User: The target is a discoidin domain-containing protein from Xanthomonas.

Target sequence: MHSRLKNDDSIAAAVDGDRDTFWNAPDGSHHATLELQFKQPVTFDTALSMEWLNDGQLVQKYAVEVFRDGAWVKVAQAQAIGHMKIDHFPAVTASRVRLNILSSVDAAHIREFQLFNVGAAAAR

Starting minibinder: DDERLADMERLIRDGKARGLSVREVFVRFLERFAPRLTRRHAEYAERVFPEAFGGPVRFVILLRPPV

The two are predicted to dock like this:
């Protein structure tokens, strides 16, 4: 099951919002994807996901993926999202990015999916 | 609003003063502020981080997915 969003703004855009709103994966699903499509490739090395926890922690496995050369490639994965999960990885550039919920006990509830480019080296 | 921006600046500059890397400070920033970030907050952080650390940080997307 699949939801797709388009965003042609590479600078962060957030809806100032209700703290209790969240995205539902389709009813009855145990896996789902949330895809972002950018008009221009974006470069990022950090992803943040947040689960809405009022119904408990539902995500059992997820990956952050980019579409490259005709296939989805995992750049990060883990076995829980919970309140907040931050994934770090070598910078990737892509125009299609997804949060792939590989396994959940019930339809997943995602509050946030955010991408950042922090850079490889700390400056002093 | 001004208090939140000041809190963000303090977190960033204090982290630099303590010798933390930009990545570690960015993680702490996200832990504190990411649930309620707005575009204005992200733009402010994109100014303060380079002032403290010398290199750019980009907030690529802050998506609260639609219902």
């Amino acid at each position: 099951m699949h939801s797709r969003l388009k965003n042609d703004d590479s600078i962060a855009a957030a809806v100032d919002g209700d703290r209790d709103t969240f995205w539902n994966a389709p009813d009855g699903s145990h896996h789902a994807t949330l895809e972002l499509q950018f008009k221009q490739p974006v470069t990022f090395d950090t992803a943040l996901s947040m689960e809405w926890l009022n119904d408990g922690q539902l995500v059992q496995k997820y990956a952050v993926e980019v579409f490259r050369d005709g296939a989805w490639v995992k750049v990060a994965q883990a076995q829980a999202i919970g309140h907040m999960k931050i994934d770090h990885f070598p910078a990737v550039t892509a125009s299609r990015v997804r949060l792939n919920i590989l396994s959940s006990v019930d339809a997943a509830h995602i509050r946030e999916f955010q991408l950042f480019n922090v850079g490889a080296a700390a400056a002093r | 609003d001004d208090e939140r921006l000041a809190d963000m600046e303090r977190l960033i500059r204090d982290g630099k003063a303590r010798g933390l890397s930009v990545r570690e400070v960015f993680v702490r920033f996200l832990e504190r502020f990411a649930p309620r970030l707005t575009r204005r907050h992200a733009e402010y952080a994109e100014r303060v981080f380079p002032e403290a650390f010398g290199g750019p940080v980009r907030f690529v997307i802050l998506l609260r997915p639609p219902v």

Advisor: All structures and binding changes discussed here are computational predictions rather than experimental observations.

User: What does L63Y do? The binder's L63 lies in its strand, touching target L5 and L36 and sharing a backbone hydrogen bond with F113.

Advisor: The mutant is expected to be a stronger binder and becomes the incumbent. Tyrosine keeps those contacts and adds target L34 and the side of F113, while binder P65 trades L34 for T21 and F22. The ring probably fills this hydrophobic patch more completely.

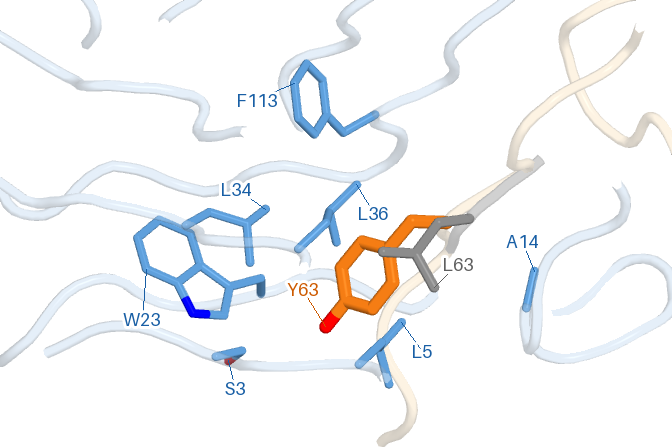
L63Y near target L5, L34, L36 and F113, with the old side chain gray, the new one orange and target residues blue. Only one of the repeated predictions is pictured each time, with dashes for its possible hydrogen bonds; the discussion ignores those that don't recur across predictions.

User: And V22Y? V22, in the second helix, rests against target V118.

Advisor: Predicted binding is greatly reduced. Tyrosine touches target A121 and A122 as well as V118, but binder P65 loses its hydrogen bond to T21. The ring may be too bulky to sit here without disturbing the fit elsewhere.

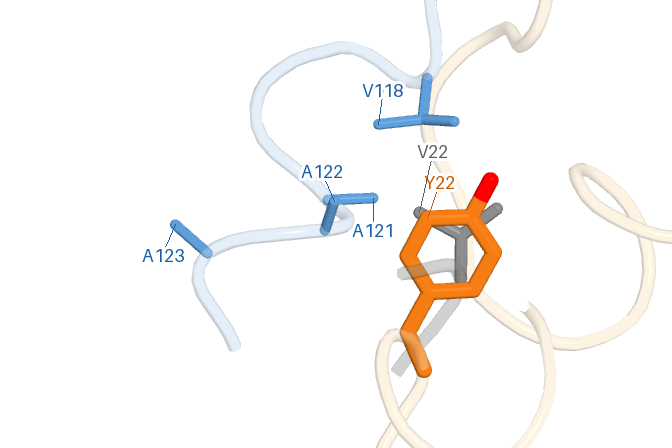
V22Y beside target V118, A121 and A122.

User: R64 lies against target E112 and forms a salt bridge with it. How does R64H fare?

Advisor: Predicted binding is essentially unchanged, so arginine stays. Histidine still touches E112 and hydrogen-bonds to it and to target T21, which suggests the salt bridge is dispensable.

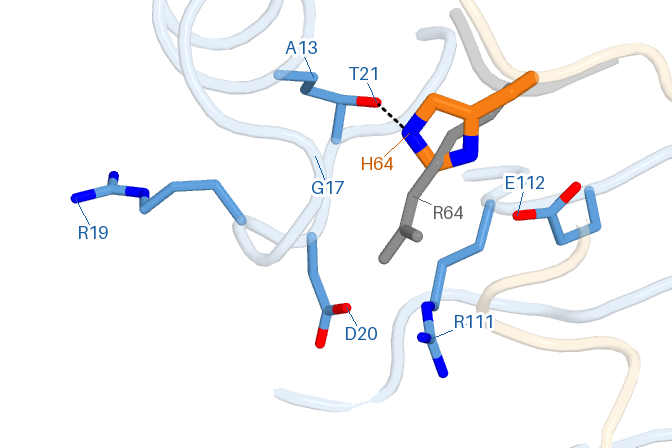
R64H near target T21, R111 and E112.

User: What about L30M/Y63D? Helical L30 contacts target L48, I86 and F116, while Y63 covers L5, L34, L36 and F113.

Advisor: This is expected to be a much weaker binder. The binder shifts, methionine keeps L48 and F116 but misses I86, and aspartate makes no consistent contact with the target. A charge facing a hydrophobic patch is the likely problem, though the two mutations cannot be judged separately.

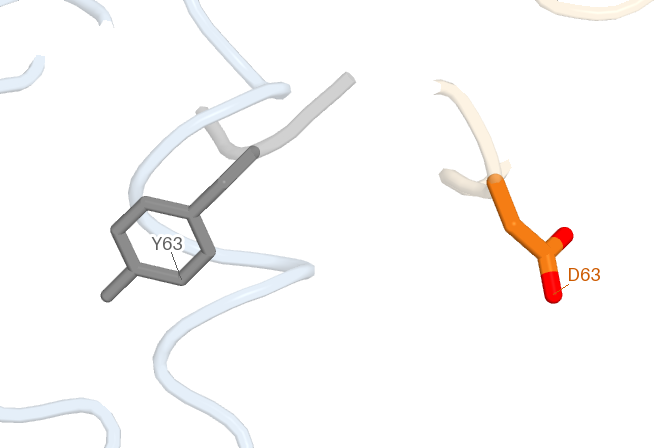
Y63D with the earlier binder overlaid on the mutant's pose and no target residue near enough to draw.

User: E43 and E46, in the binder's third helix, have no lasting contact with the target. What happens with E43I/E46R?

Advisor: Predicted binding drops sharply, and the model cannot place the binder reliably. The contacts do not explain this. The glutamates might support the binder's own fold or charge balance.

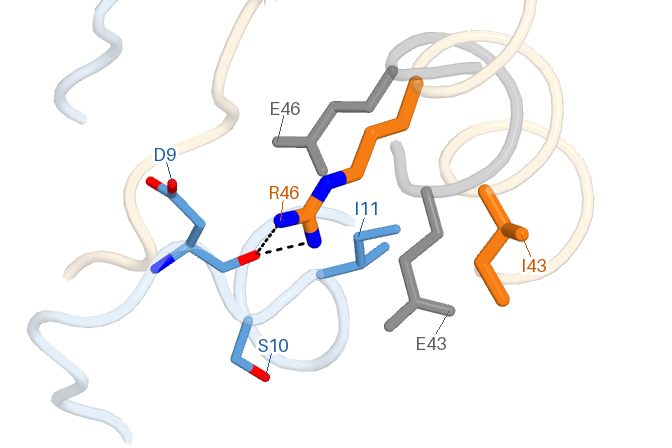
E43I/E46R with target D9, S10 and I11.

User: What of R23Y? In the second helix, R23 makes a salt bridge with target D45 and a hydrogen bond to the G119 backbone.

Advisor: It leaves predicted binding about level and is not kept. Tyrosine gives up those polar links and lies against target H88 and V118, so ring packing perhaps makes up the difference.

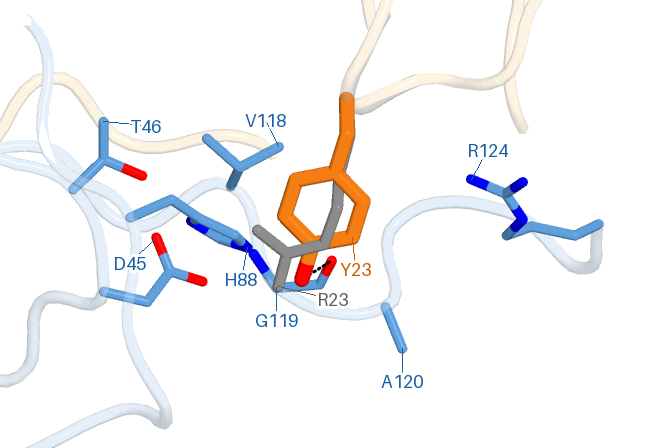
R23Y among target D45, H88, V118 and G119.

User: R64E reverses the charge that pairs with target E112. What follows?

Advisor: Predicted binding stays about the same, and the incumbent stands. The pose does move: glutamate sits by target V42, binder I61 loses its backbone bond to L115, and binder V27 gains I86 and H88. The salt bridge again looks optional, although the rearrangement may conceal a local cost.

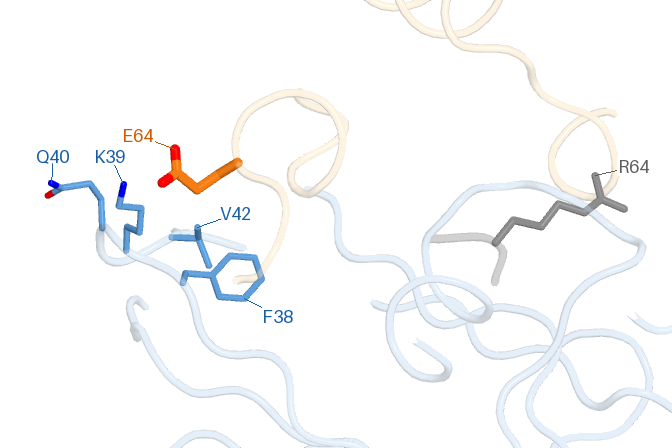
R64E near target F38, K39, Q40 and V42, with the earlier binder overlaid on the mutant's pose.

User: F59, in the strand, leans on target F116. How about F59K?

Advisor: The mutant is expected to be a far weaker binder, with no dependable bound arrangement. A flexible, charged lysine is probably a poor substitute for a ring that shields the hydrophobic F116.

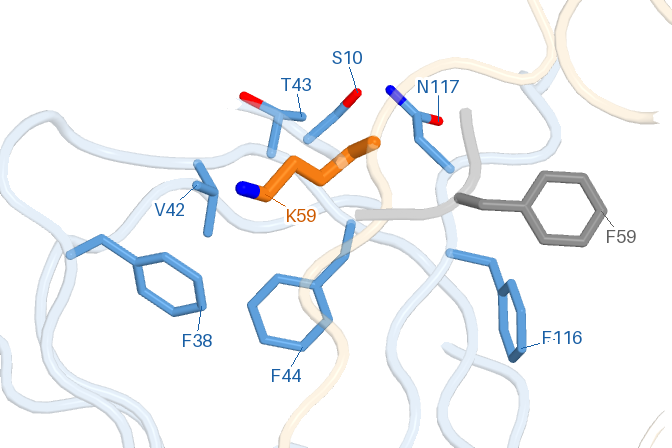
F59K overlaid on the earlier design's pose, near target F44, F116 and N117.

User: And F26Y/L62G? Helical F26 touches target F116 and V118, and L62 in the strand touches Q114 and F116.

Advisor: Predicted binding is severely reduced, and the binder's position becomes uncertain. Both mutations alter the cover over F116: tyrosine brings a polar hydroxyl, while glycine removes a side chain and may loosen the strand. Either or both could be responsible.

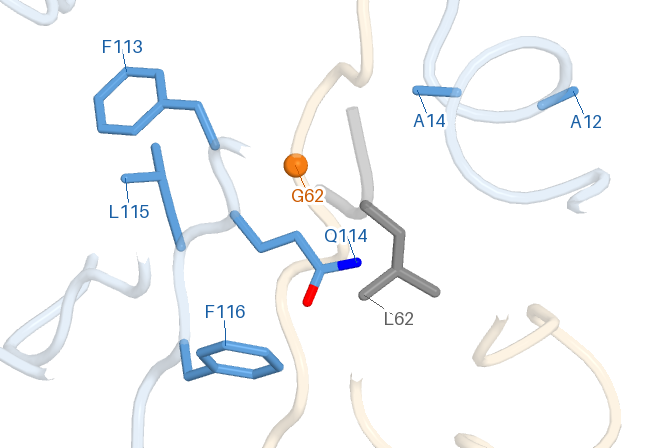
L62G beside target Q114, L115 and F116.

User: V60 contacts target V42, L115 and F116, and its backbone hydrogen-bonds to that of L115. What does V60G do?

Advisor: The model predicts much weaker binding and settles on no convincing complex. Branched valine favors an extended backbone, so glycine probably costs both hydrophobic contact and the rigidity that helps the strands pair.

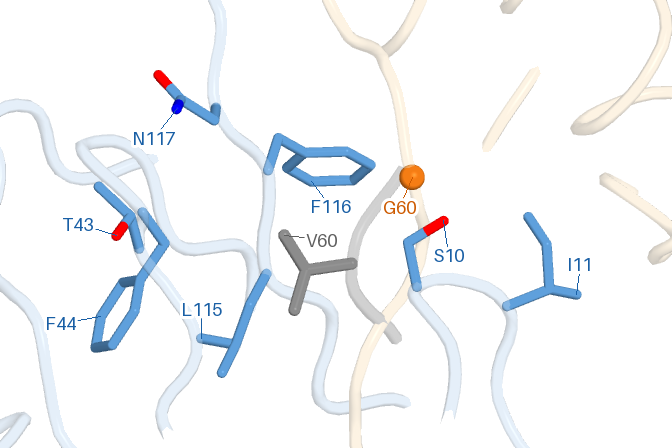
V60G overlaid on the earlier design's pose, near target I11, L115 and F116.

User: What about R36K, in a loop where arginine forms a salt bridge with target D18?

Advisor: There is no appreciable change in predicted binding, and arginine remains. Lysine instead lies by target G17 and the similarly charged R19. The pairing with D18 apparently contributes little.

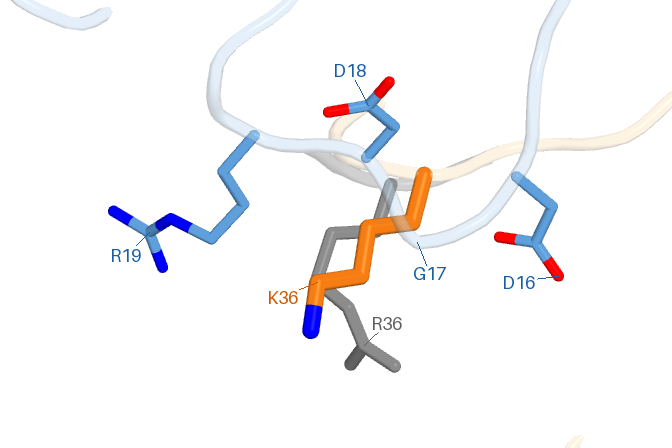
R36K near target G17, D18 and R19.

User: R58 meets target N117 through a hydrogen bond between their backbones. How does R58S compare?

Advisor: It is expected to bind about as well as the incumbent and is set aside. Serine makes the same bond, so this position seems to work through its main chain.

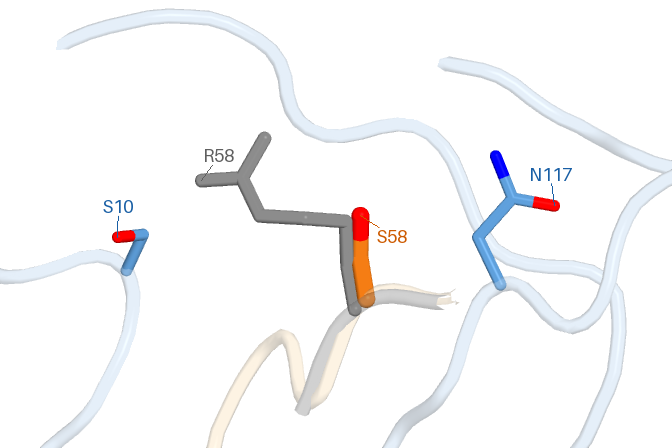
R58S with target S10 and N117.

User: What does V22L do to the valine resting on target V118?

Advisor: Predicted binding is improved, and the incumbent now carries V22L/L63Y. Leucine still touches V118, and binder A34 gains target L48. A modestly longer aliphatic side chain may seat the helix better without tyrosine's bulk, though the local contacts show little difference.

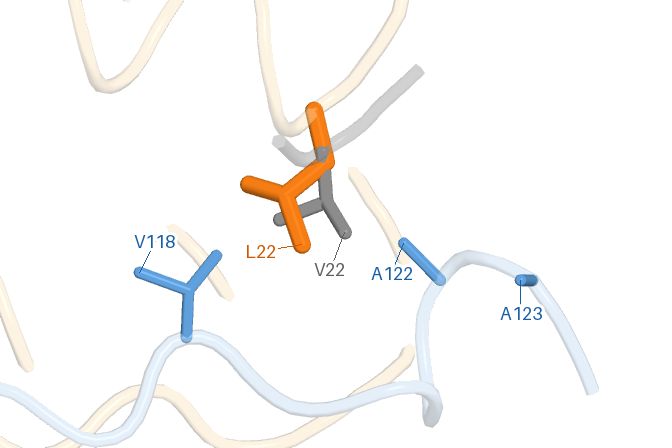
V22L beside target V118, A122 and A123.

User: P35, in the loop after that helix, touches target M50 and M84. What about P35Y?

Advisor: Predicted binding holds steady, so proline stays. Tyrosine keeps M50, loses M84, reaches target R111 and hydrogen-bonds to D20. The gains and losses seem to cancel.

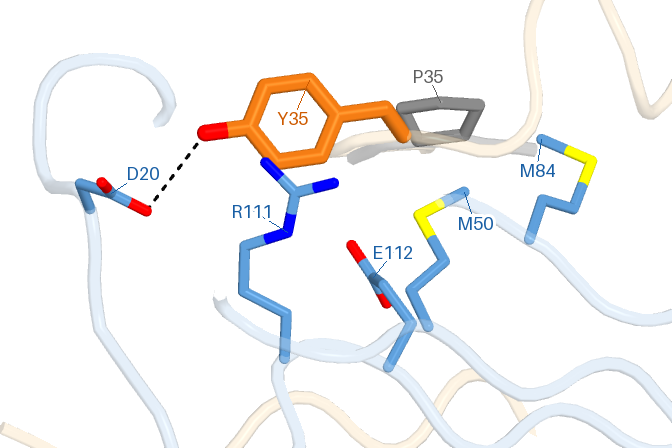
P35Y among target D20, M50, M84 and R111.

User: And Y63F? In the incumbent, Y63 contacts target L34, L36 and F113.

Advisor: Predicted binding is effectively the same, and tyrosine is retained. Phenylalanine touches target L5, L34 and F113 and preserves the backbone bond to F113. This suggests that tyrosine's advantage over leucine comes from the ring, with little owed to the hydroxyl.

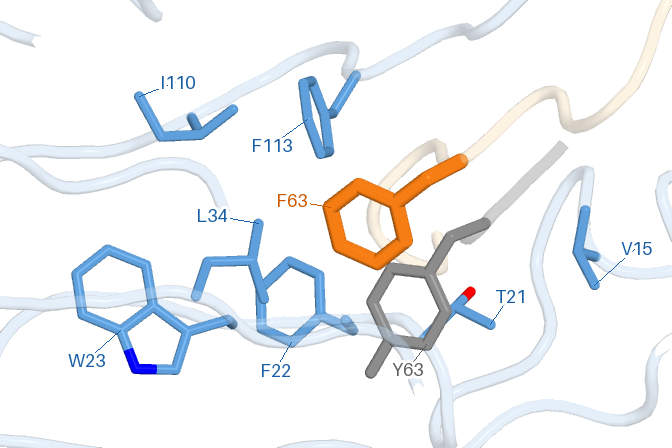
Y63F near target W23, L34 and F113.

User: L22 sits against target V118. How does L22P fare?

Advisor: This mutant is expected to be a much weaker binder. Proline loses V118 and touches target A121 instead. Its short ring and constrained backbone may keep the helix from seating properly.

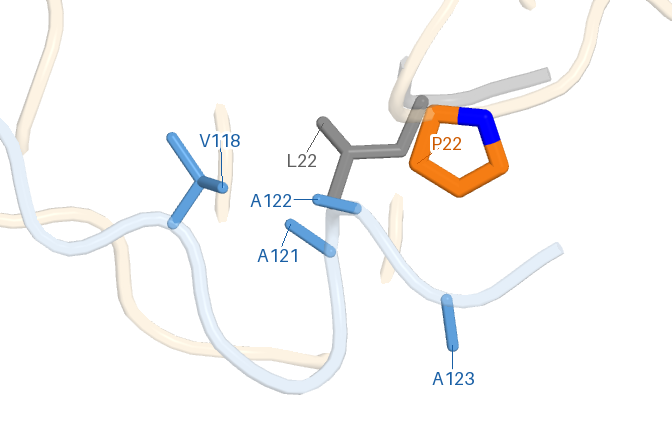
L22P beside target V118, A121 and A122.

User: What about I61A/P65G? I61 touches target L36, F38 and L115, with a backbone bond to L115. P65, just past the strand, touches F22 and W23, and its backbone hydrogen-bonds to T21.

Advisor: Predicted binding is improved, and both mutations join the incumbent. Alanine gives up L36 but keeps F38, L115 and the backbone bond. Glycine keeps the T21 bond and gains one to the backbone of target R111, while binder P66 takes over the W23 contact. Glycine has the amide hydrogen that proline lacks, which may extend the strand pairing, and alanine may ease crowding. Neither mutation appears alone, so the credit cannot be divided.

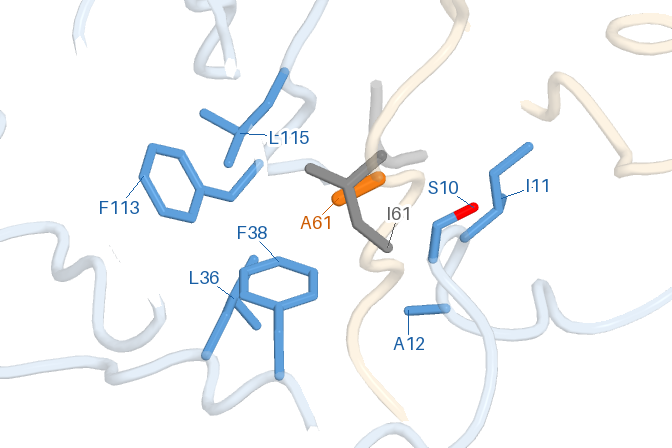
I61A near target L36, F38, F113 and L115.

User: Which design is best overall, and what does this target want from a binder?

Advisor: The best carries V22L/I61A/L63Y/P65G and is expected to be a far stronger binder than the starting design, with a confidently modelled interface.

Its sequence is: DDERLADMERLIRDGKARGLSLREVFVRFLERFAPRLTRRHAEYAERVFPEAFGGPVRFVALYRGPV

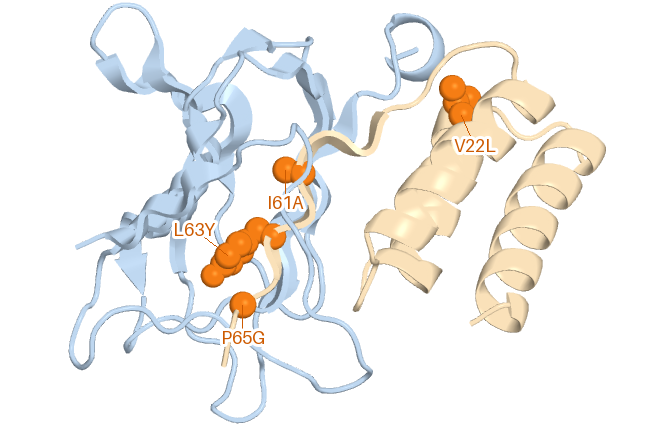
The final complex, with the target pale blue, the binder pale orange and the side chains that differ from the start as orange spheres.

The predictions favor a binder strand, roughly positions 58 to 65, whose backbone pairs with target N117, L115, F113 and R111. Along it, they favor hydrophobic F59 and V60 near target F116, and tyrosine or phenylalanine at 63 for the patch around target L5, L34 and F113. Alanine at 61 and glycine at 65 are favored as a pair.

Beside the strand, the second helix supplies a hydrophobic face. Leucine is the preferred residue tried at 22, against target V118, while F26 and L30 cover target F116 and its neighbors. Those two and L62 are worth preserving, although each is changed only alongside another mutation. Binder positions 23, 35, 36, 58 and 64 tolerate the substitutions tried, and no individual salt bridge examined appears essential.

The predictions disfavor lysine at 59, glycine at 60, tyrosine or proline at 22, and probably a charge at 63. They also argue against E43I/E46R, so even residues that do not touch the target need care.